The target was a bacterial HK97 gp10 family phage protein.

Target sequence: MKVEMKLRGVDDVMRTLQSLPAEVVSKRGGPVKTALARGARYLRDRAKENLRATIAQSGDESTGLLVQNVIASRGKPPIGSKGERYLVRVRQKTYTRKGKEPVTTRKTAALKEHGSSHQPATPWLRPAVQQHGQRVIELVSADVVRQIEKVVAKARREGRL

Starting minibinder: MKKFPYAEDQEVEIGAIEPGPLSLFYLRFKGELFIVVPENLSEEERKKYEKALEEYLKEEKEE

Modelled complex:
């Protein structure tokens, strides 16, 4: 399924960027990479809020370890790709309880999200995406615009245009 | 075996295709794709953007 969002003003910024040398735009960690990281952190935090709400209702301390391990990290582009990618995901950690088999954060995350024959689903990531996904993309796009305006202003002060 | 469902079900991807501040931002989650498009795209331009994004994401999967 595909959801489309239109943002006013993005065309002008993109045309301006195409007119600038890549060294001016990409220098110092690049506006796109920075904006994606911030957007990913925003979504991460919304997902953590949902997980904390499930702890408050169930009293399950293992969900606290899961909350600690919801992270935003830079992903790997495909070979030959020139894009940027960030991921909101669960860092794998293993823990044990007395007299029980080891459990991992990723298994716990999956069980919470999807449920099992023994446990009803308490989704935490899907609602964050559904409720905040559009906001995340808007924030990333606006941040890219703002960062690019800074790069352009600096280039003009230094006479590089 | 169950590693595949964990990766796709517990991961949200937020990205941009092409280098630098480029033509298409996207969010992908559980096979759903949200894209940002420029205002006033023609149908032909839209098809080109969608095709480029699908090819970009398809190449990643084949790794």
């Amino acid at each position: 399924m595909k959801v489309e969002m239109k943002l006013r003003g993005v065309d002008d910024v993109m045309r301006t960027l195409q007119s600038l040398p890549a060294e001016v735009v990409s220098k110092r960690g690049g506006p796109v990479k920075t904006a994606l990281a911030r957007g990913a952190r925003y979504l991460r935090d919304r997902a953590k809020e949902n997980l904390r709400a499930t702890i408050a209702q169930s009293g399950d301390e293992s969900t606290g370890l899961l909350v600690q391990n919801v992270i935003a990290s830079r992903g790997k582009p495909p070979i030959g790709s020139k894009g940027e990618r960030y991921l909101v995901r669960v860092r794998q950690k293993t823990y044990t309880r007395k007299g029980k088999e080891p459990v991992t954060t990723r298994k716990t995350a999956a069980l919470k999200e999807h449920g099992s024959s023994h446990q009803p689903a308490t989704p935490w990531l899907r609602p964050a995406v559904q409720q905040h996904g559009q906001r995340v993309i808007e924030l990333v796009s606006a941040d890219v615009v703002r960062q690019i305006e800074k790069v352009v202003a600096k280039a003009r002060r230094e006479g590089r245009l | 075996m169950k590693k595949f469902p964990y990766a796709e079900d517990q991961e949200v991807e937020i990205g941009a295709i092409e280098p630098g501040p480029l033509s298409l931002f996207y969010l992908r989650f559980k096979g759903e794709l949200f894209i940002v498009v420029p205002e006033n795209l023609s149908e032909e331009e839209r098809k080109k953007y969608e095709k480029a994004l699908e090819e970009y994401l398809k190449e990643e999967k084949e790794e």

All structures and outcomes here were computed, and none was confirmed by experiment.

The first mutant changed the binder's F to T at position 25 and E to N at position 39. F25 had rested on target V140 and V144, while E39 grazed target L7, R8 and D11. The mutant was predicted to bind worse than the reference (the best design so far, here the start) and was dropped. It could not be placed reliably on the target. Lost aromatic bulk against the valines may have mattered, but neither replacement was tested alone.

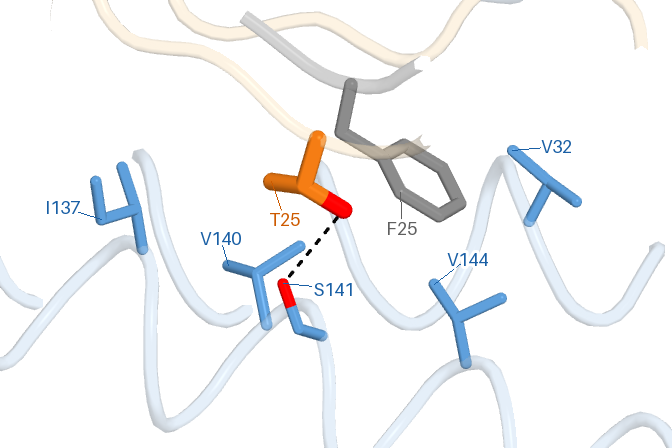
F to T at binder position 25 near target V140 and V144, with the old side chain gray, the new one orange and target residues blue. Here and below, any dashes link polar atoms that lie close in one sampled model; the discussion ignores those that don't recur across predictions.

I to A at position 35 shortened a binder strand residue that touched target K2 and formed backbone hydrogen bonds with target V3 and M5. Introducing it gave no appreciable shift in predicted binding, and the reference stayed. A35 only brushed target E4, M5 and K6, suggesting that isoleucine had contributed little.

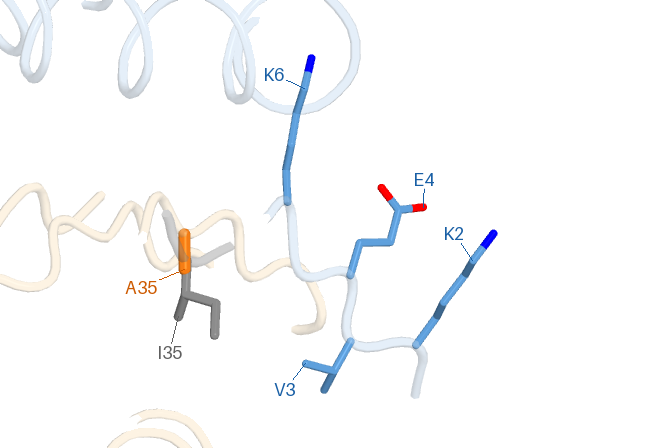
I to A at position 35, with target K2, V3, E4 and K6.

I to A at position 14 came with R to E at position 46. Binder I14 had lain against target A40, its backbone paired with target Y86, and binder R46 had formed a salt bridge with target E4. The pair was predicted to reduce affinity sharply and was discarded. No dependable bound structure emerged. Lost hydrophobic packing or repulsion from target E4 could each have been responsible.

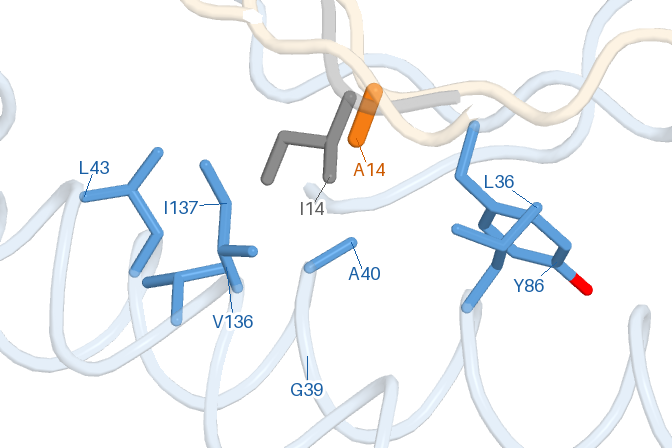
I to A at position 14, with target L36, A40, L43 and Y86.

L to Q at position 33 and I to L at position 35 altered binder residues whose backbones bonded to target M1, V3 and M5. Modelled engagement fell below that of the reference, which was retained. Q33 kept only the bond to target V3, and L35 only that to M5. Frayed strand pairing was a plausible cause, though it could not be assigned to either replacement.

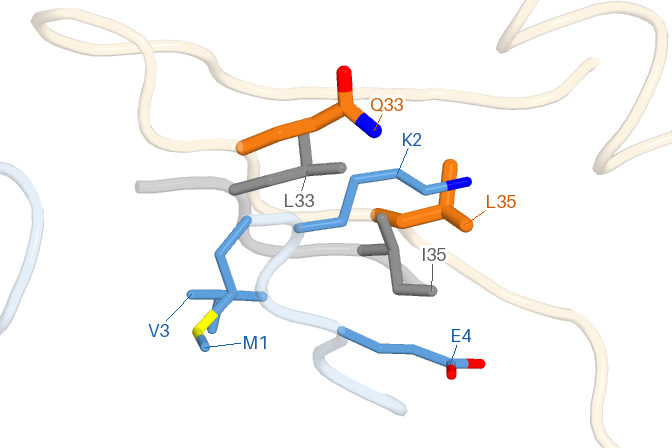
L to Q at position 33 and I to L at position 35, with target M1 through E4.

I to Y at position 35 replaced the same binder isoleucine beside target K2. This was a large gain for predicted binding, and the mutant became the reference. Y35 kept both backbone bonds, lay across target V3 and E4, and hydrogen-bonded to E4. A broad ring with a polar tip probably suited this partly charged strand better than an aliphatic side chain.

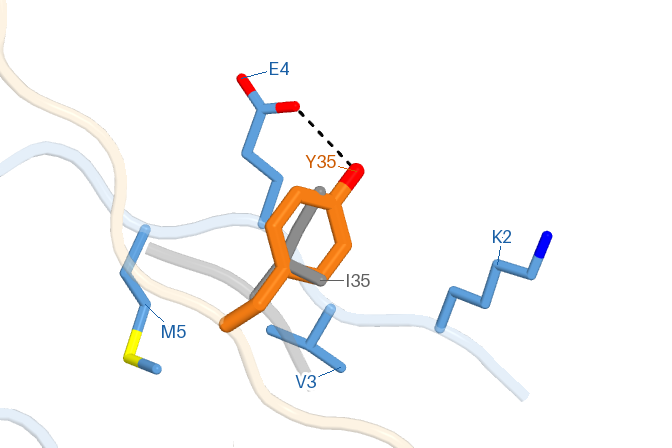
I to Y at position 35, with target K2 through M5.

A to M at position 16 enlarged a binder residue whose backbone bonded to target E84. The mutant behaved in the model as a severely compromised binder and was set aside. M16 kept that bond and reached target V32, but binder L22 lost contact with target M14. The extra bulk may have displaced the neighbouring loop.

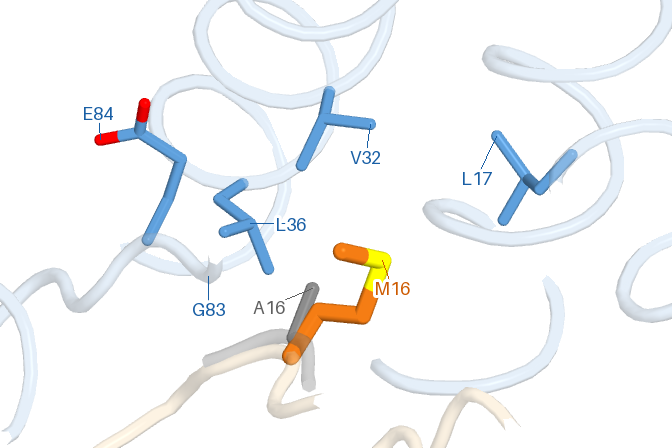
A to M at position 16, with target V32, L36 and E84.

E to M at position 18 was combined with F to I at position 34. Binder E18 had formed a salt bridge with target R28, and binder F34 had touched target V3 and Q134. Together they left predicted binding about level and were not kept. M18 met target V32, while I34 added target M5 and G133, so new packing may have offset the lost bridge.

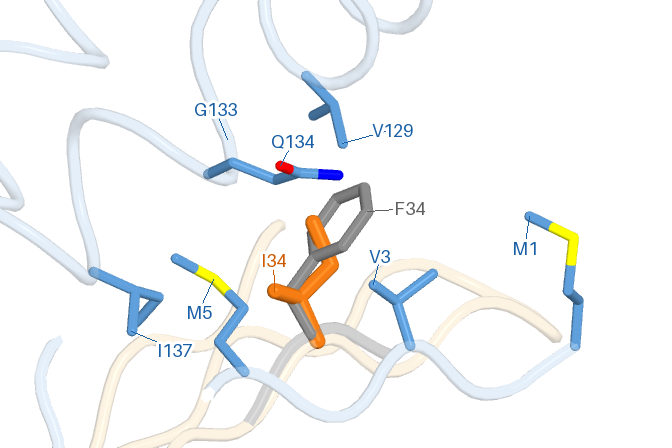
F to I at position 34, with target V3, M5, G133 and Q134.

A to G at position 16 removed the methyl group from the binder residue paired with target E84. Compared with the reference, it was predicted to weaken affinity greatly, and alanine stayed. The backbone bond survived, so the contacts did not explain the drop. Alanine may have offered a small side chain without glycine's flexibility.

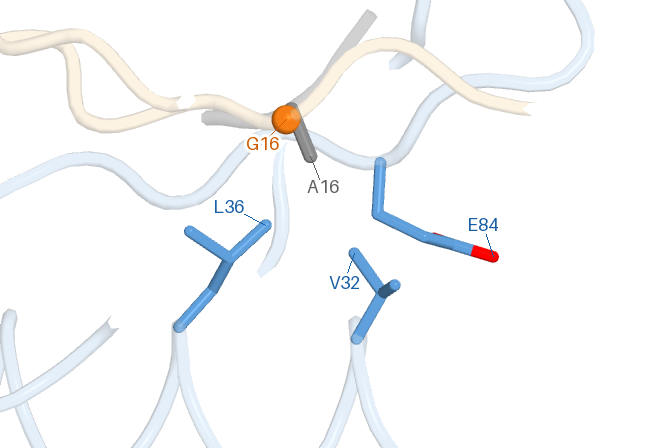
A to G at position 16, with target V32, L36 and E84.

E to M at position 18 was next paired with S to P at position 23. In this binder loop, E18 had bridged to target R28 and S23 had skimmed target V32. Computed engagement was comparable to the reference, which stood. M18 made only glancing contact with target K82, and P23 with target L7, so nothing obvious made up for the bridge.

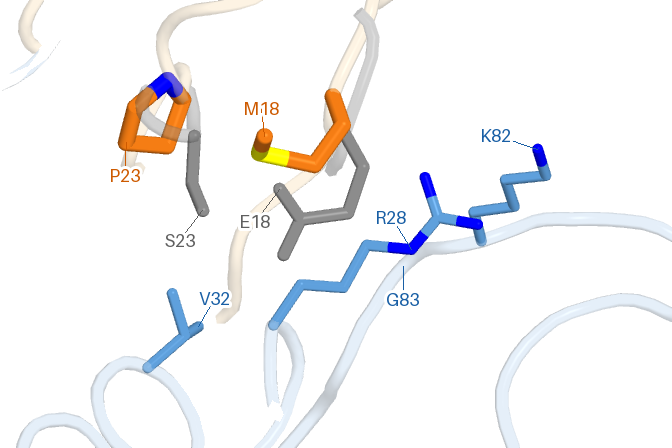
E to M at position 18 and S to P at position 23, with target R28, V32 and K82.

E to M at position 18 was then made alone, again replacing the binder's partner for target R28. It was a heavy loss for predicted binding and was rejected. M18 settled against target V32 and G83, with a backbone hydrogen bond to target S81. Both double mutants had tolerated losing the salt bridge, so its value apparently depended on context in a way the contacts left unclear.

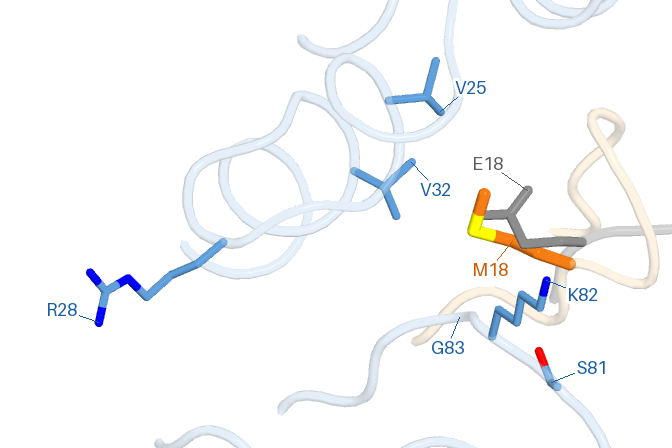
E to M at position 18, with target R28, V32, S81 and G83.

P to L at position 38 changed a binder strand residue resting on target M14. The mutant was modelled as a much poorer binder and went no further. L38 touched target L7 and V10 as well as M14. Added contact was evidently not enough, perhaps because proline's rigidity had held the end of the strand in shape.

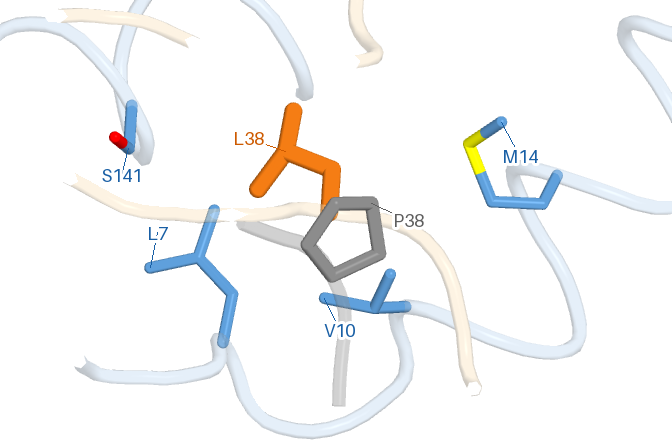
P to L at position 38, with target L7, V10 and M14.

L to V at position 27 and V to A at position 36 trimmed two binder strand residues. L27 had contacted target G133 and V136, and V36 had contacted target M5, L7 and I137. Introducing both improved predicted binding, and this mutant became the reference. V27 now met target V136 and I137, A36 retained M5 and L7, and binder E32 gained a hydrogen bond to target Q130. Smaller side chains may have let the sheet sit closer to the target helix, though their separate effects were unknown.

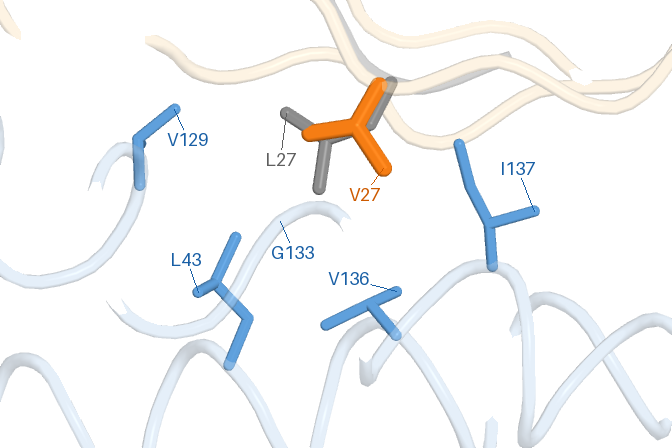
L to V at position 27, with target G133, V136 and I137.

G to M at position 31 came with E to V at position 55. Binder G31 had a backbone bond to target M1, while binder E55 had no persistent target contact. The pair was predicted to preserve affinity and was not adopted. The backbone bond remained and V55 stayed clear, consistent with neither side chain engaging the target.

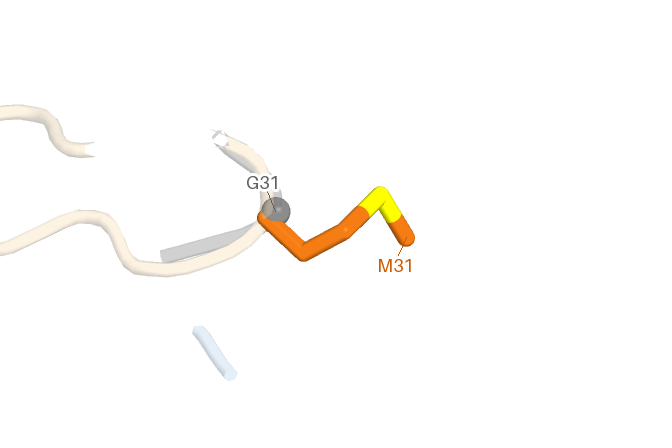
G to M at binder position 31, with no target residue near enough to draw.

S to P at position 23 was tried alone, at the binder loop residue that skimmed target V32. Modelled engagement matched the reference, and serine was kept. P23 lightly touched target L7 and V32, suggesting a tolerant, peripheral site.

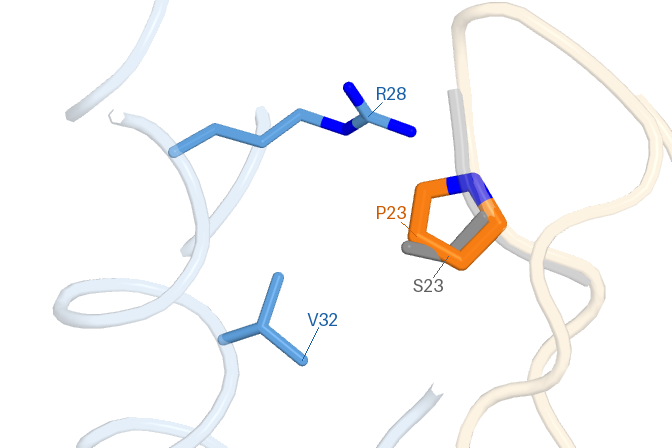
S to P at position 23, with target R28 and V32.

A to R at position 36 lengthened the binder side chain lying on target M5 and L7. It was neutral for predicted binding, so alanine remained. R36 added packing on target V10, a hydrogen bond to the backbone of target L7 and a salt bridge with target D11. Binder P21 meanwhile lost target M14 and L17, which may have cancelled the benefit.

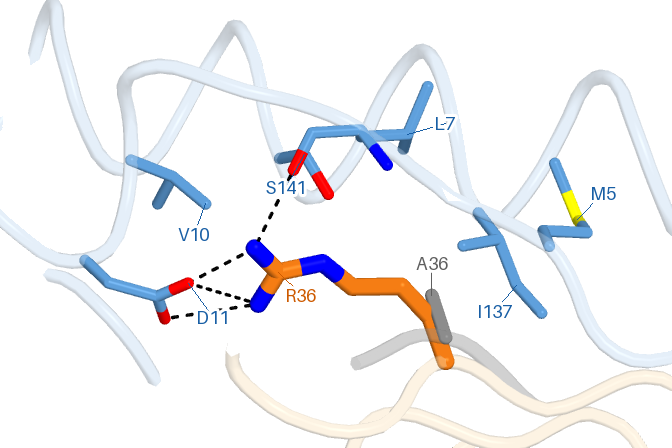
A to R at position 36, with target M5, L7, V10 and D11.

G to I at position 15 added a side chain where the binder strand passed lightly over target L36, E84 and R85. The mutant was expected to bind far more weakly and was dropped. I15 pressed on target P78 and R85, while binder E13 lost its packing on R85 and binder I14 lost target L43. The branched side chain probably pushed the strand out of position.

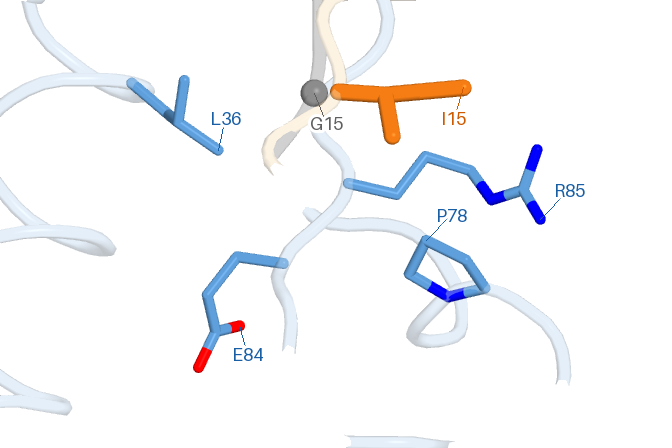
G to I at position 15, with target L36, P78, E84 and R85.

F to M at position 34 accompanied V to D at position 37. Binder F34 had touched target V3, V129, G133 and Q134, and binder V37 had lain on target E4 and K6, with backbone bonds to M5 and L7. The pair was predicted to cut affinity steeply and was not retained. M34 held only target V129 and G133, and D37 lost both backbone bonds. Aspartate's poor fit to strands was a possible cause, but it was not tested alone.

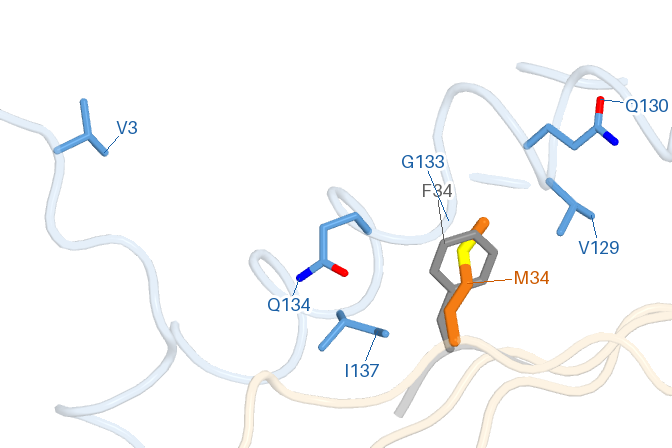
F to M at position 34, with target V3, V129, G133 and Q134.

The best design carried I to Y at position 35, L to V at position 27 and V to A at position 36. It had a confidently modelled interface and was predicted to bind far better than the start.

Final sequence: MKKFPYAEDQEVEIGAIEPGPLSLFYVRFKGELFYAVPENLSEEERKKYEKALEEYLKEEKEE

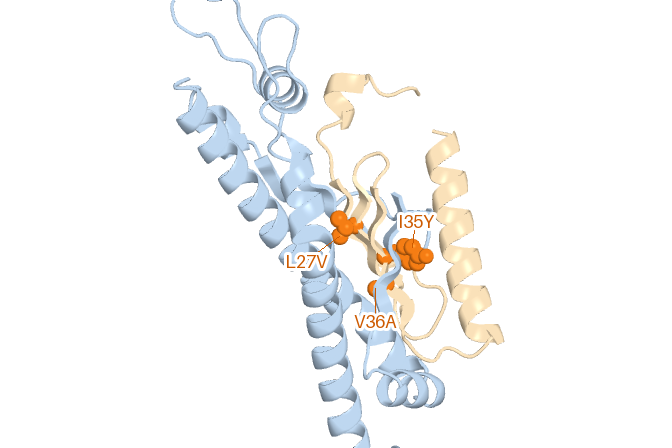
The final complex, with the target pale blue, the binder pale orange and the changed side chains as orange spheres.

The predictions favored a binder that paired with two target strands: binder positions 12 to 16 along target E84 to V88, and positions 31 to 39 along target M1 to L7. Hydrophobic binder residues V12, I14, F25, F29 and F34 covered the target helices, including target L43, V129 and V140. The clearest single gain came from tyrosine at binder position 35, which offered both packing and a hydrogen bond to target E4. Compact side chains at 27 and 36 were favored together, although 36 also tolerated arginine.

The models also favored keeping binder G15, A16 and P38, and glutamate at 18 opposite target R28 was the safer choice. Binder positions 23, 31 and 55 appeared tolerant. The changes to avoid were bulk at 15 or 16, glycine at 16, leucine at 38, and replacements that loosened pairing with the target's first strand, even when they added contacts elsewhere.